Student: The target is a DUF2059 domain-containing protein from Bacteroidota.

Target sequence: MKKSLLILSFCVLSLSANAQSTSKIQKINQLLELTGSGKMAIQMMDQMMGSLKISHSKTSEDFLKEFKKEVKAEDITNMIIPIYDKHYTESDIDQLIAFYNSPIGKKMISTMPQVMQESMIVGQNWAKQIIEKSQAKLKEKNNLEK

Starting minibinder: SDEEEEEARRRFAERLLRQFFRALKRQARAVAEKYEADDSGDEELRRARRELARKLRRVMEMLEKQMDNDDVDVDDKAKLVRFVSMAVRLASQ

Predicted complex (target, then binder):
Amino acid sequence: MKKSLLILSFCVLSLSANAQSTSKIQKINQLLELTGSGKMAIQMMDQMMGSLKISHSKTSEDFLKEFKKEVKAEDITNMIIPIYDKHYTESDIDQLIAFYNSPIGKKMISTMPQVMQESMIVGQNWAKQIIEKSQAKLKEKNNLEK
Amino acid sequence: SDEEEEEARRRFAERLLRQFFRALKRQARAVAEKYEADDSGDEELRRARRELARKLRRVMEMLEKQMDNDDVDVDDKAKLVRFVSMAVRLASQ
């Protein structure tokens, strides 16, 4: 009886510790999958690799090609999990999952690509407008100095 | 002369790049060893960490080959080192 109680107590403590740790890590992975963070990280990596392709060096291109084969979205997700674990509590992760599963959270995820694209177009048009005003001002100044 | 100034800048850049590469190599080794030694989490996460360590070592081997290749100019070497440094920094979190 006494030995059985000690064994049960040890097993319960072990199960509780493992379940808590696994549960938070599994929740973070669930959150990252829900938001598409791994896929987005690969897209960002592709953009960074594109910005490095300035040289005609075949060796540098082969390196980037092999790097892309070696590193997958899951690898990036697995590197990010500890960052979330460090900065957020399990309760924070639960609330984030609940938010992104809500109707407005789902809408945010689904509309973000289009919202970003439209926002970039607005910024491009504003920048073009500033450039055109600056050029017109320079042209006006040159005419007055004649 | 302008040629002497450019050669001096190139030599300085090459020394800095080699120092940075050596530091990156030490950091990558430490991160890989940390991942290989970490037994926390479930079996799937432990396997993932060992695979990440293997991939990190592989990437550093690939980078070192570029650093030792005289046909790759210093500018391209610097771009590759900076790219890999960002990946190692993420993995070191």

Tutor: Every structure and outcome here is computed, and none rests on a binding measurement.

Student: Is the V72N variant predicted to be a stronger binder?

Tutor: No, it is predicted to bind about as well. The binder's Val72, in a loop, rests against target Thr59. Asparagine keeps that contact and adds a hydrogen bond, perhaps gaining little because water offers similar bonds. The starting design remains the running best.

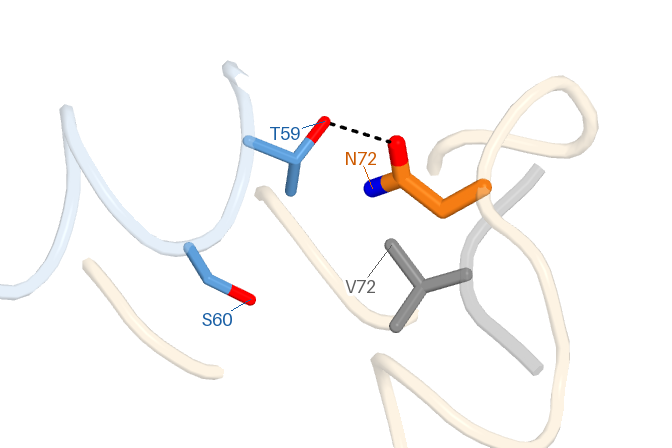
V72N beside target Thr59 and Ser60, with the old side chain gray, the new one orange and target residues blue. Throughout, dashed lines are the polar contacts of just the one model drawn; some don't hold up in repeat predictions, and the text doesn't count them.

Student: Is predicted binding lower or higher after A48S?

Tutor: Neither; essentially the same. Ala48, in the binder's second helix, only grazes target Asn78, while serine sits more firmly against it. Other contacts come and go without net benefit, so alanine stays.

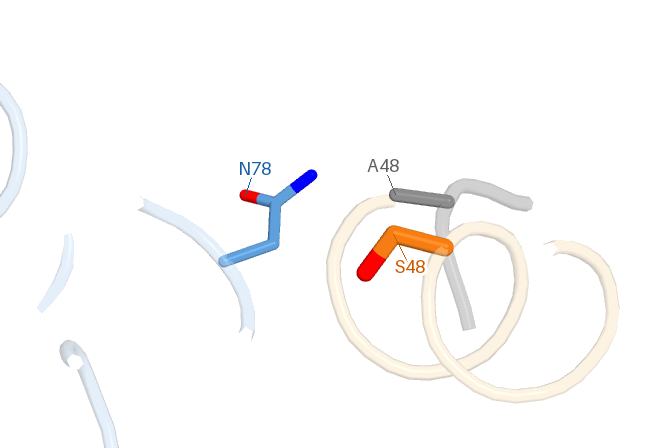
A48S beside target Asn78.

Student: Does S40D with A87F give better predicted affinity than the running best has?

Tutor: Yes, better predicted affinity, and both are carried forward. The binder's loop position 40 stays clear of the target with either residue. In its third helix, Ala87 hardly reaches target Phe67, whereas phenylalanine meets Phe67, Val71 and Met79. Filling that hydrophobic space is the likely cause, though neither replacement is tried alone.

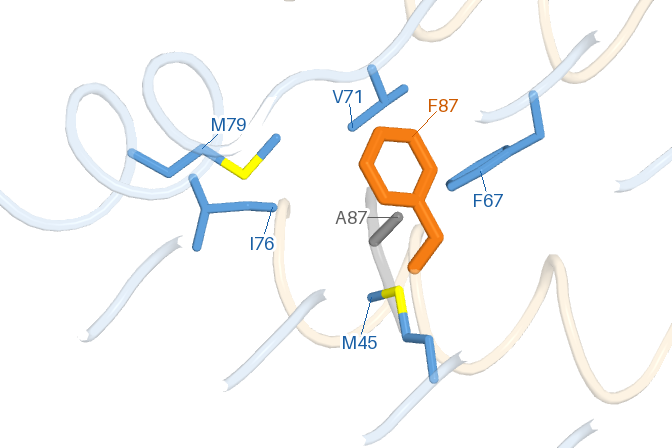
A87F among target Met45, Phe67, Val71, Ile76 and Met79.

Student: Is the K55R variant expected to keep, gain or lose binding?

Tutor: It is likely to lose binding, so lysine stays. Lys55, in the binder's second helix, hydrogen-bonds to the backbone of target Glu70 and forms a salt bridge with Asp75. Arginine keeps both and also bridges to Glu70, so the contacts don't explain the loss. Its broad, flat tip may fit less well than lysine's compact one.

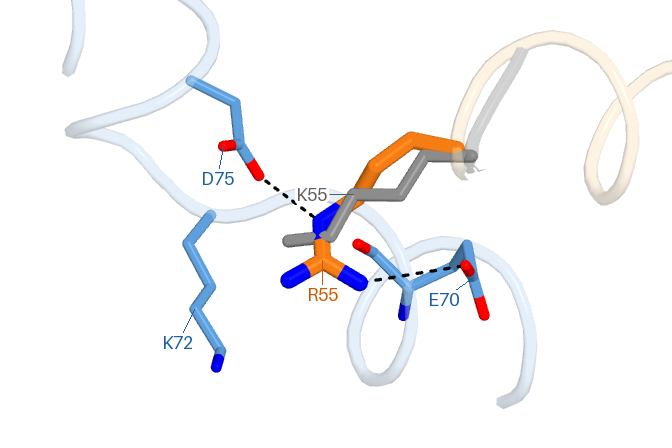
K55R near target Glu70, Lys72 and Asp75, with the old binder overlaid on the new pose.

Student: Where do the predictions put V59I: stronger binder, weaker binder or no change?

Tutor: Stronger binder, and it becomes the running best. Both side chains lie against target Phe67 from the binder's second helix, and isoleucine's extra carbon plausibly fills the space better. Contacts shift elsewhere too, with binder Gln66 now reaching target Phe63 and the backbone of Thr59.

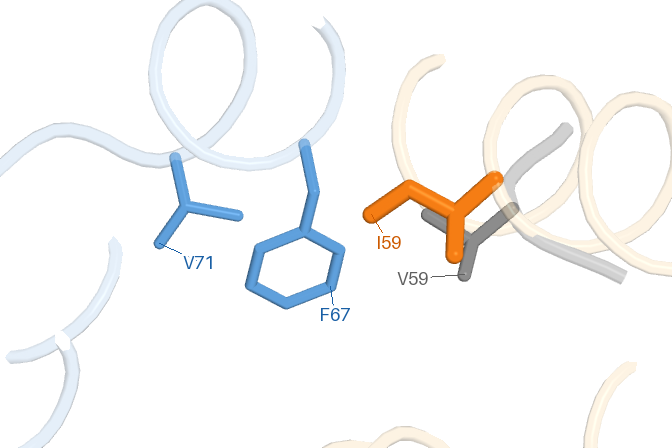
V59I beside target Phe67 and Val71.

Student: Does the L52A variant enhance predicted binding?

Tutor: No, it reduces predicted binding and is dropped. Leu52, in the binder's second helix, lies against target Asp75 and Met79. Alanine loses the aspartate and only brushes the methionine, probably leaving a gap.

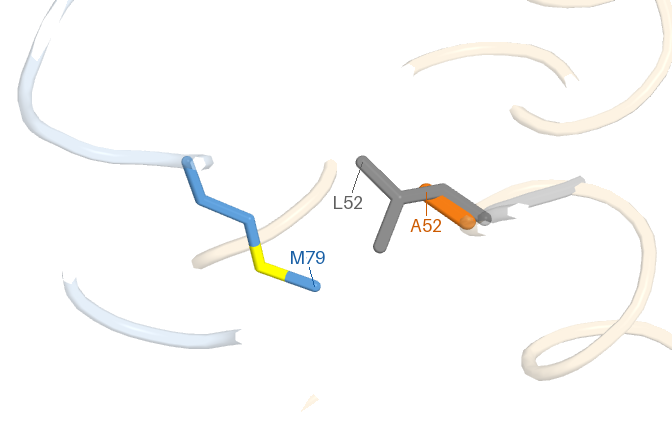
L52A near target Met79, with the old binder overlaid on the new pose.

Student: Is the L52R variant predicted to be a stronger binder?

Tutor: No, a weaker one in the prediction, so leucine stays. Arginine reaches target Met79 but loses Asp75, forming no salt bridge despite the opposite charges. Taken with alanine, this suggests the site needs bulk that is also nonpolar.

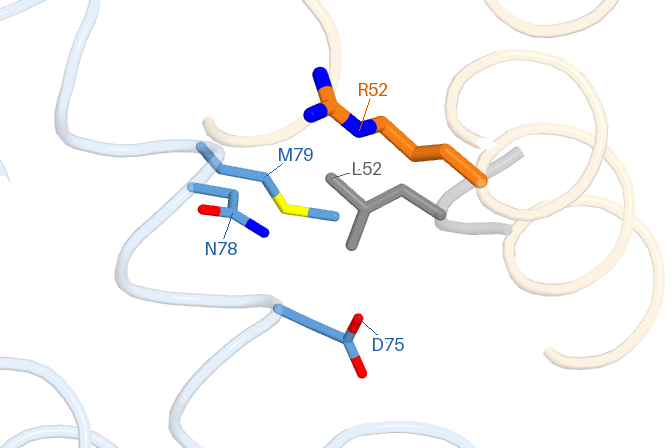
L52R near target Asp75, Asn78 and Met79.

Student: Is predicted binding lower or higher after R49H?

Tutor: Higher, and histidine is carried forward. Arg49, in the binder's second helix, has no lasting hold on the target. Histidine hydrogen-bonds to the backbone of target Asn78 and nestles against Asn78 and Pro82, while binder Leu45 gains contact with target Ile25, Asn78 and Ile81. A compact ring seems to seat this end of the helix better than a long, flexible chain.

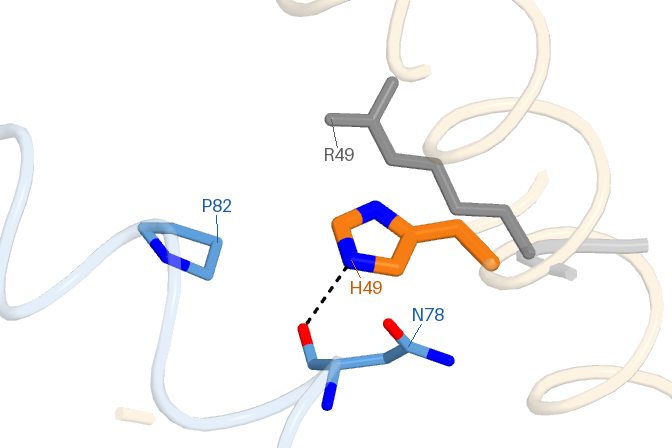
R49H beside target Asn78 and Pro82.

Student: Do L52I, M62R, M86Q and L90F together give better predicted affinity than the running best has?

Tutor: Yes, better predicted affinity, and all are kept. In the binder's second helix, Ile52 preserves leucine's contacts with target Asp75, Asn78 and Met79. Arg62 lies along target Phe63 and Glu66 as methionine does, and adds a salt bridge to Glu70. In the third helix, Gln86 still touches target Met48, while Phe90 retains target Ile76 and Met79 and also reaches Ile80. The salt bridge and the larger hydrophobic surface may both help, but no single replacement can be credited.

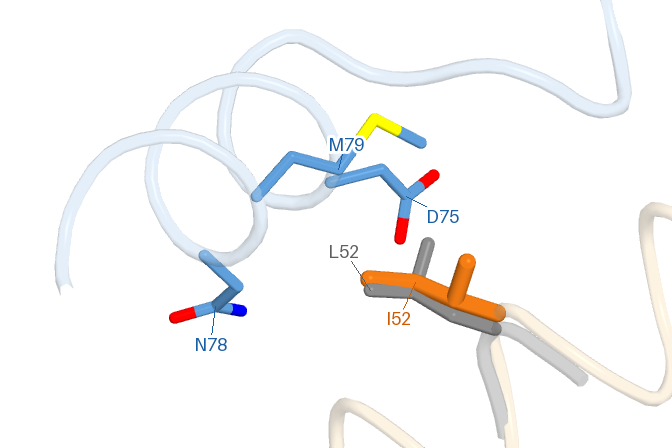
L52I beside target Asp75, Asn78 and Met79.

Student: Is the variant with Q27K and G41A expected to keep, gain or lose binding?

Tutor: It is likely to keep it, and neither is adopted. Position 27, in the binder's first helix, is off the interface either way. In the following loop, alanine loses Gly41's faint contact with target Ile25, which binder Asp42 picks up. Binder Asp40 also comes near the like-charged target Asp85, at no evident net cost.

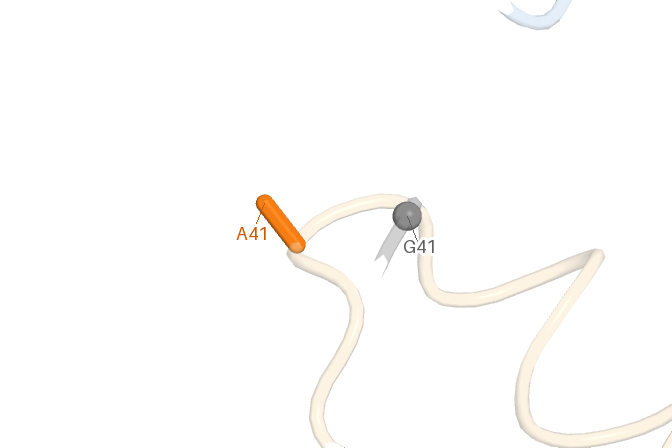
G41A, with the old binder overlaid on the new pose and no target residue close enough to draw.

Student: Where do the predictions put K55I with R58E: stronger binder, weaker binder or no change?

Tutor: A much weaker binder in the prediction, and it is discarded. The modelled pose is too uncertain to read new contacts from. In the running best, binder Lys55 and Arg58, a helical turn apart, form salt bridges with target Asp75 and Glu70 respectively. Removing one positive charge and reversing the other probably spoils the match to this acidic patch, though their shares can't be separated.

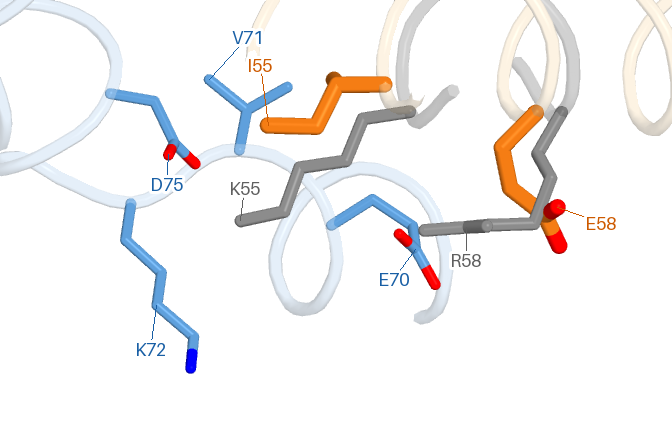
K55I and R58E with target Glu70, Val71, Lys72 and Asp75.

Student: Does the K55H variant enhance predicted binding?

Tutor: No, it sharply reduces predicted binding, so lysine stays. Histidine keeps the bond to the backbone of target Glu70, but the salt bridge to Asp75 becomes an ordinary hydrogen bond. Farther off, binder Gln66 loses its bonds to the backbone of target Thr59 and Ser60. Histidine is shorter and mostly neutral, and since arginine also falls short, both charge and shape appear to matter.

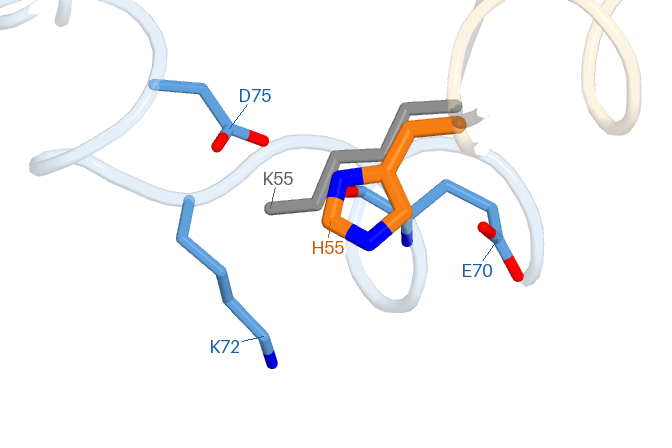
K55H near target Glu70, Lys72 and Asp75.

Student: Is the E14L variant predicted to be a stronger binder?

Tutor: No, it is predicted to bind about as well and is not kept. Neither side chain engages the target from this spot in the binder's first helix. Binder His49 slips off target Pro82 with no apparent penalty.

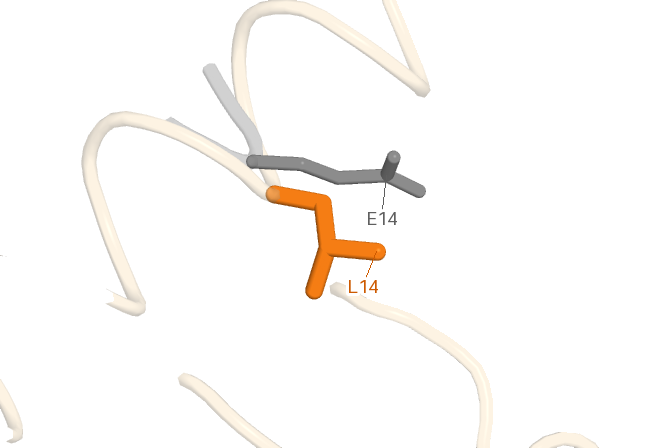
E14L, with no target residue close enough to draw.

Student: Is predicted binding lower or higher after G41A alone?

Tutor: Neither; essentially the same, so glycine stays. The binder's loop again trades the light touch of Gly41 on target Ile25 for one from Asp42, suggesting that this edge tolerates small rearrangements.

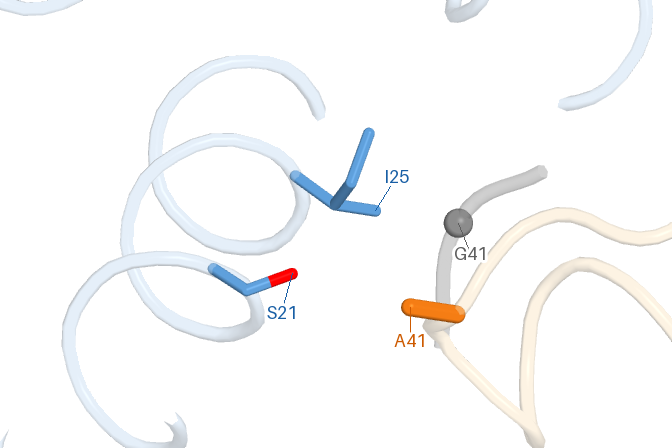
G41A near target Ser21 and Ile25.

Student: Does Q66V give better predicted affinity than the running best has?

Tutor: No, about equal predicted affinity, and glutamine stays. Gln66, in the binder's second helix, hydrogen-bonds to target Thr59 and Ser60. Valine cannot, but it still touches target Thr59 and Phe63, and binder Asp76 takes up a bond to Ser60. Either that compensates, or glutamine's bonds contribute little.

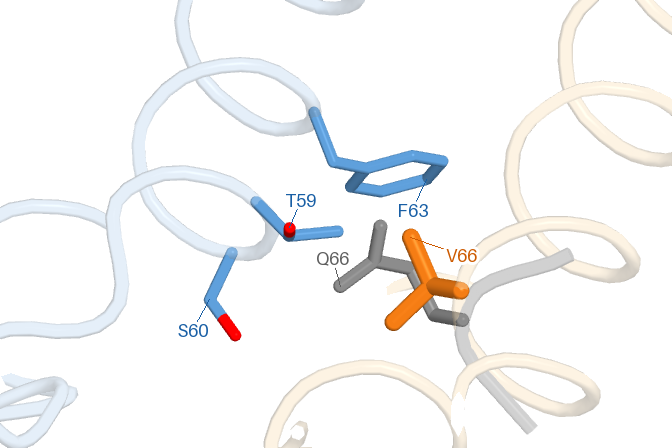
Q66V beside target Thr59, Ser60 and Phe63.

Student: Is the variant with L45I, K55I, D76N and K79F expected to keep, gain or lose binding?

Tutor: It is likely to lose a great deal, and none is kept. In the binder's second helix, Ile45 holds target Ile25 but loses Asn78 and Ile81, and nearby His49 loses its contacts. Ile55 still touches target Glu70 and Asp75, without lysine's hydrogen bond or salt bridge. In the third helix, Asn76 exchanges contact with target Ile54 for a hydrogen bond to Ser57. Phe79 touches target Leu52 and Leu64, but gives up Ile54 and lysine's bonds to the backbone of target Leu52 and Lys53. Losing binder Lys55 is a plausible cause, given the earlier variants, but any of these replacements could contribute.

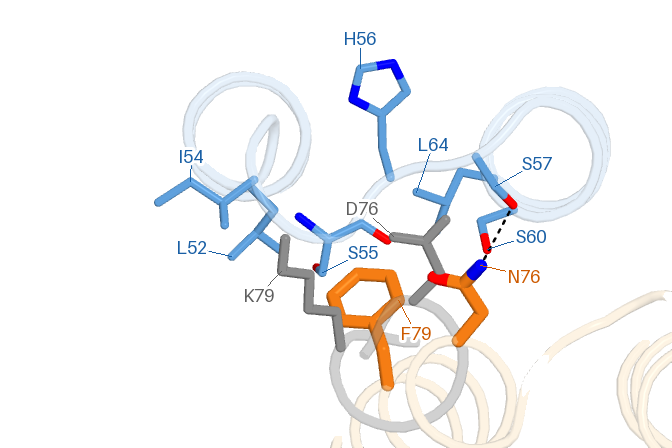
K79F and D76N near target Leu52, Ile54, Ser57, Ser60 and Leu64.

Student: Where do the predictions put E61R: stronger binder, weaker binder or no change?

Tutor: No change, so glutamate stays. Position 61 lies in the binder's second helix, but neither residue engages the target, which probably explains why reversing its charge matters so little.

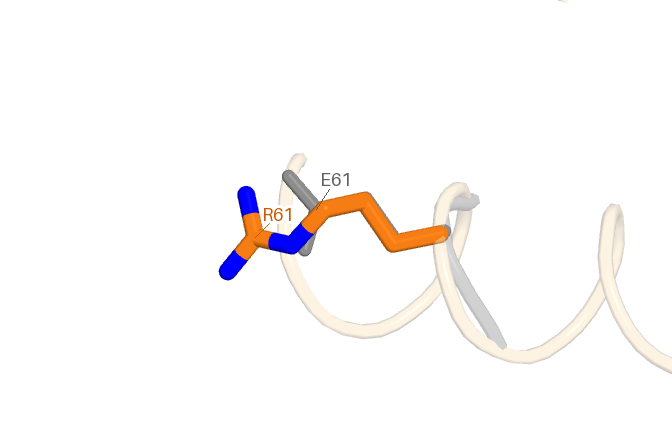
E61R, with no target residue close enough to draw.

Student: Does the F20R variant enhance predicted binding?

Tutor: No, predicted binding is essentially unaltered, and phenylalanine stays. Neither residue makes a lasting target contact from the binder's first helix. That doesn't establish whether the binder would fold as well with arginine there.

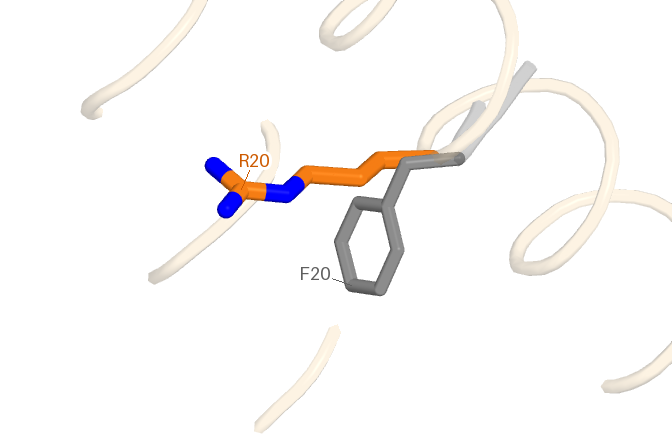
F20R, with no target residue close enough to draw.

Student: Is the variant combining G41A and Q66V predicted to be a stronger binder?

Tutor: No, it is predicted to bind about as well and is not adopted. Ala41 loses the slight contact with target Ile25, and Val66 loses the bonds to target Thr59 and Ser60. Binder Asp42 and Asp76 step in at Ile25 and Ser60 respectively, as they do with each replacement alone.

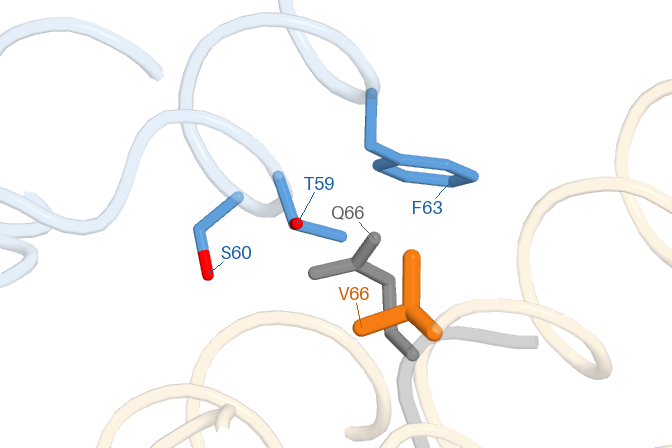
Q66V, in the combined variant, beside target Thr59, Ser60 and Phe63.

Student: Which design is best overall?

Tutor: The one carrying S40D, R49H, L52I, V59I, M62R, M86Q, A87F and L90F. It is predicted to bind far better than the starting design, with a confidently modelled interface.

Final sequence: SDEEEEEARRRFAERLLRQFFRALKRQARAVAEKYEADDDGDEELRRAHREIARKLRRIMERLEKQMDNDDVDVDDKAKLVRFVSQFVRFASQ

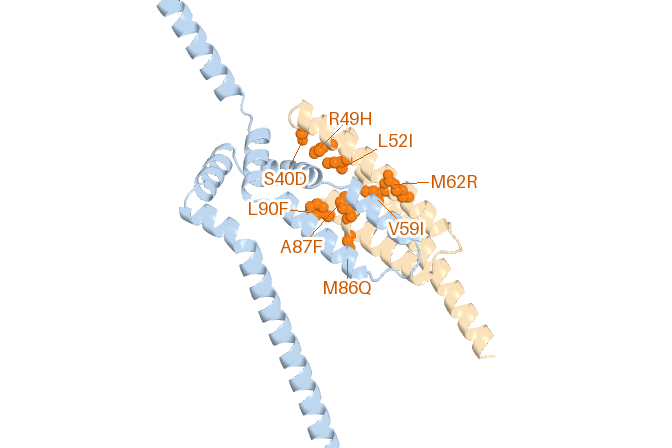
The whole final complex, with the target pale blue, the binder pale orange and side chains that differ from the start as orange spheres.

Student: What does this target want from a binder?

Tutor: The predictions favor a well-filled hydrophobic face on the binder's second and third helices. Binder Ile59 and Phe87 meet target Phe67, while Ile52, Phe87 and Phe90 gather around target Met79. Binder Leu80 and Phe83, never varied, cover the surface around target Phe63, Leu64 and Met48.

Beside that face, they favor positive charge toward target Glu70 and Asp75: lysine specifically at binder position 55, supported by Arg58 and Arg62. Histidine at binder position 49 suits the backbone of target Asn78. Binder Leu45 and Lys79 are worth keeping, though the evidence comes only from a combined variant.

Replacements at binder positions 14, 20, 27, 41, 48, 61, 66 and 72 make little predicted difference, and an added hydrogen bond or salt bridge does not guarantee a gain. The changes to avoid are shrinking or charging position 52, replacing Lys55, even with arginine, and stripping positive charge from the side that faces the target's acidic patch.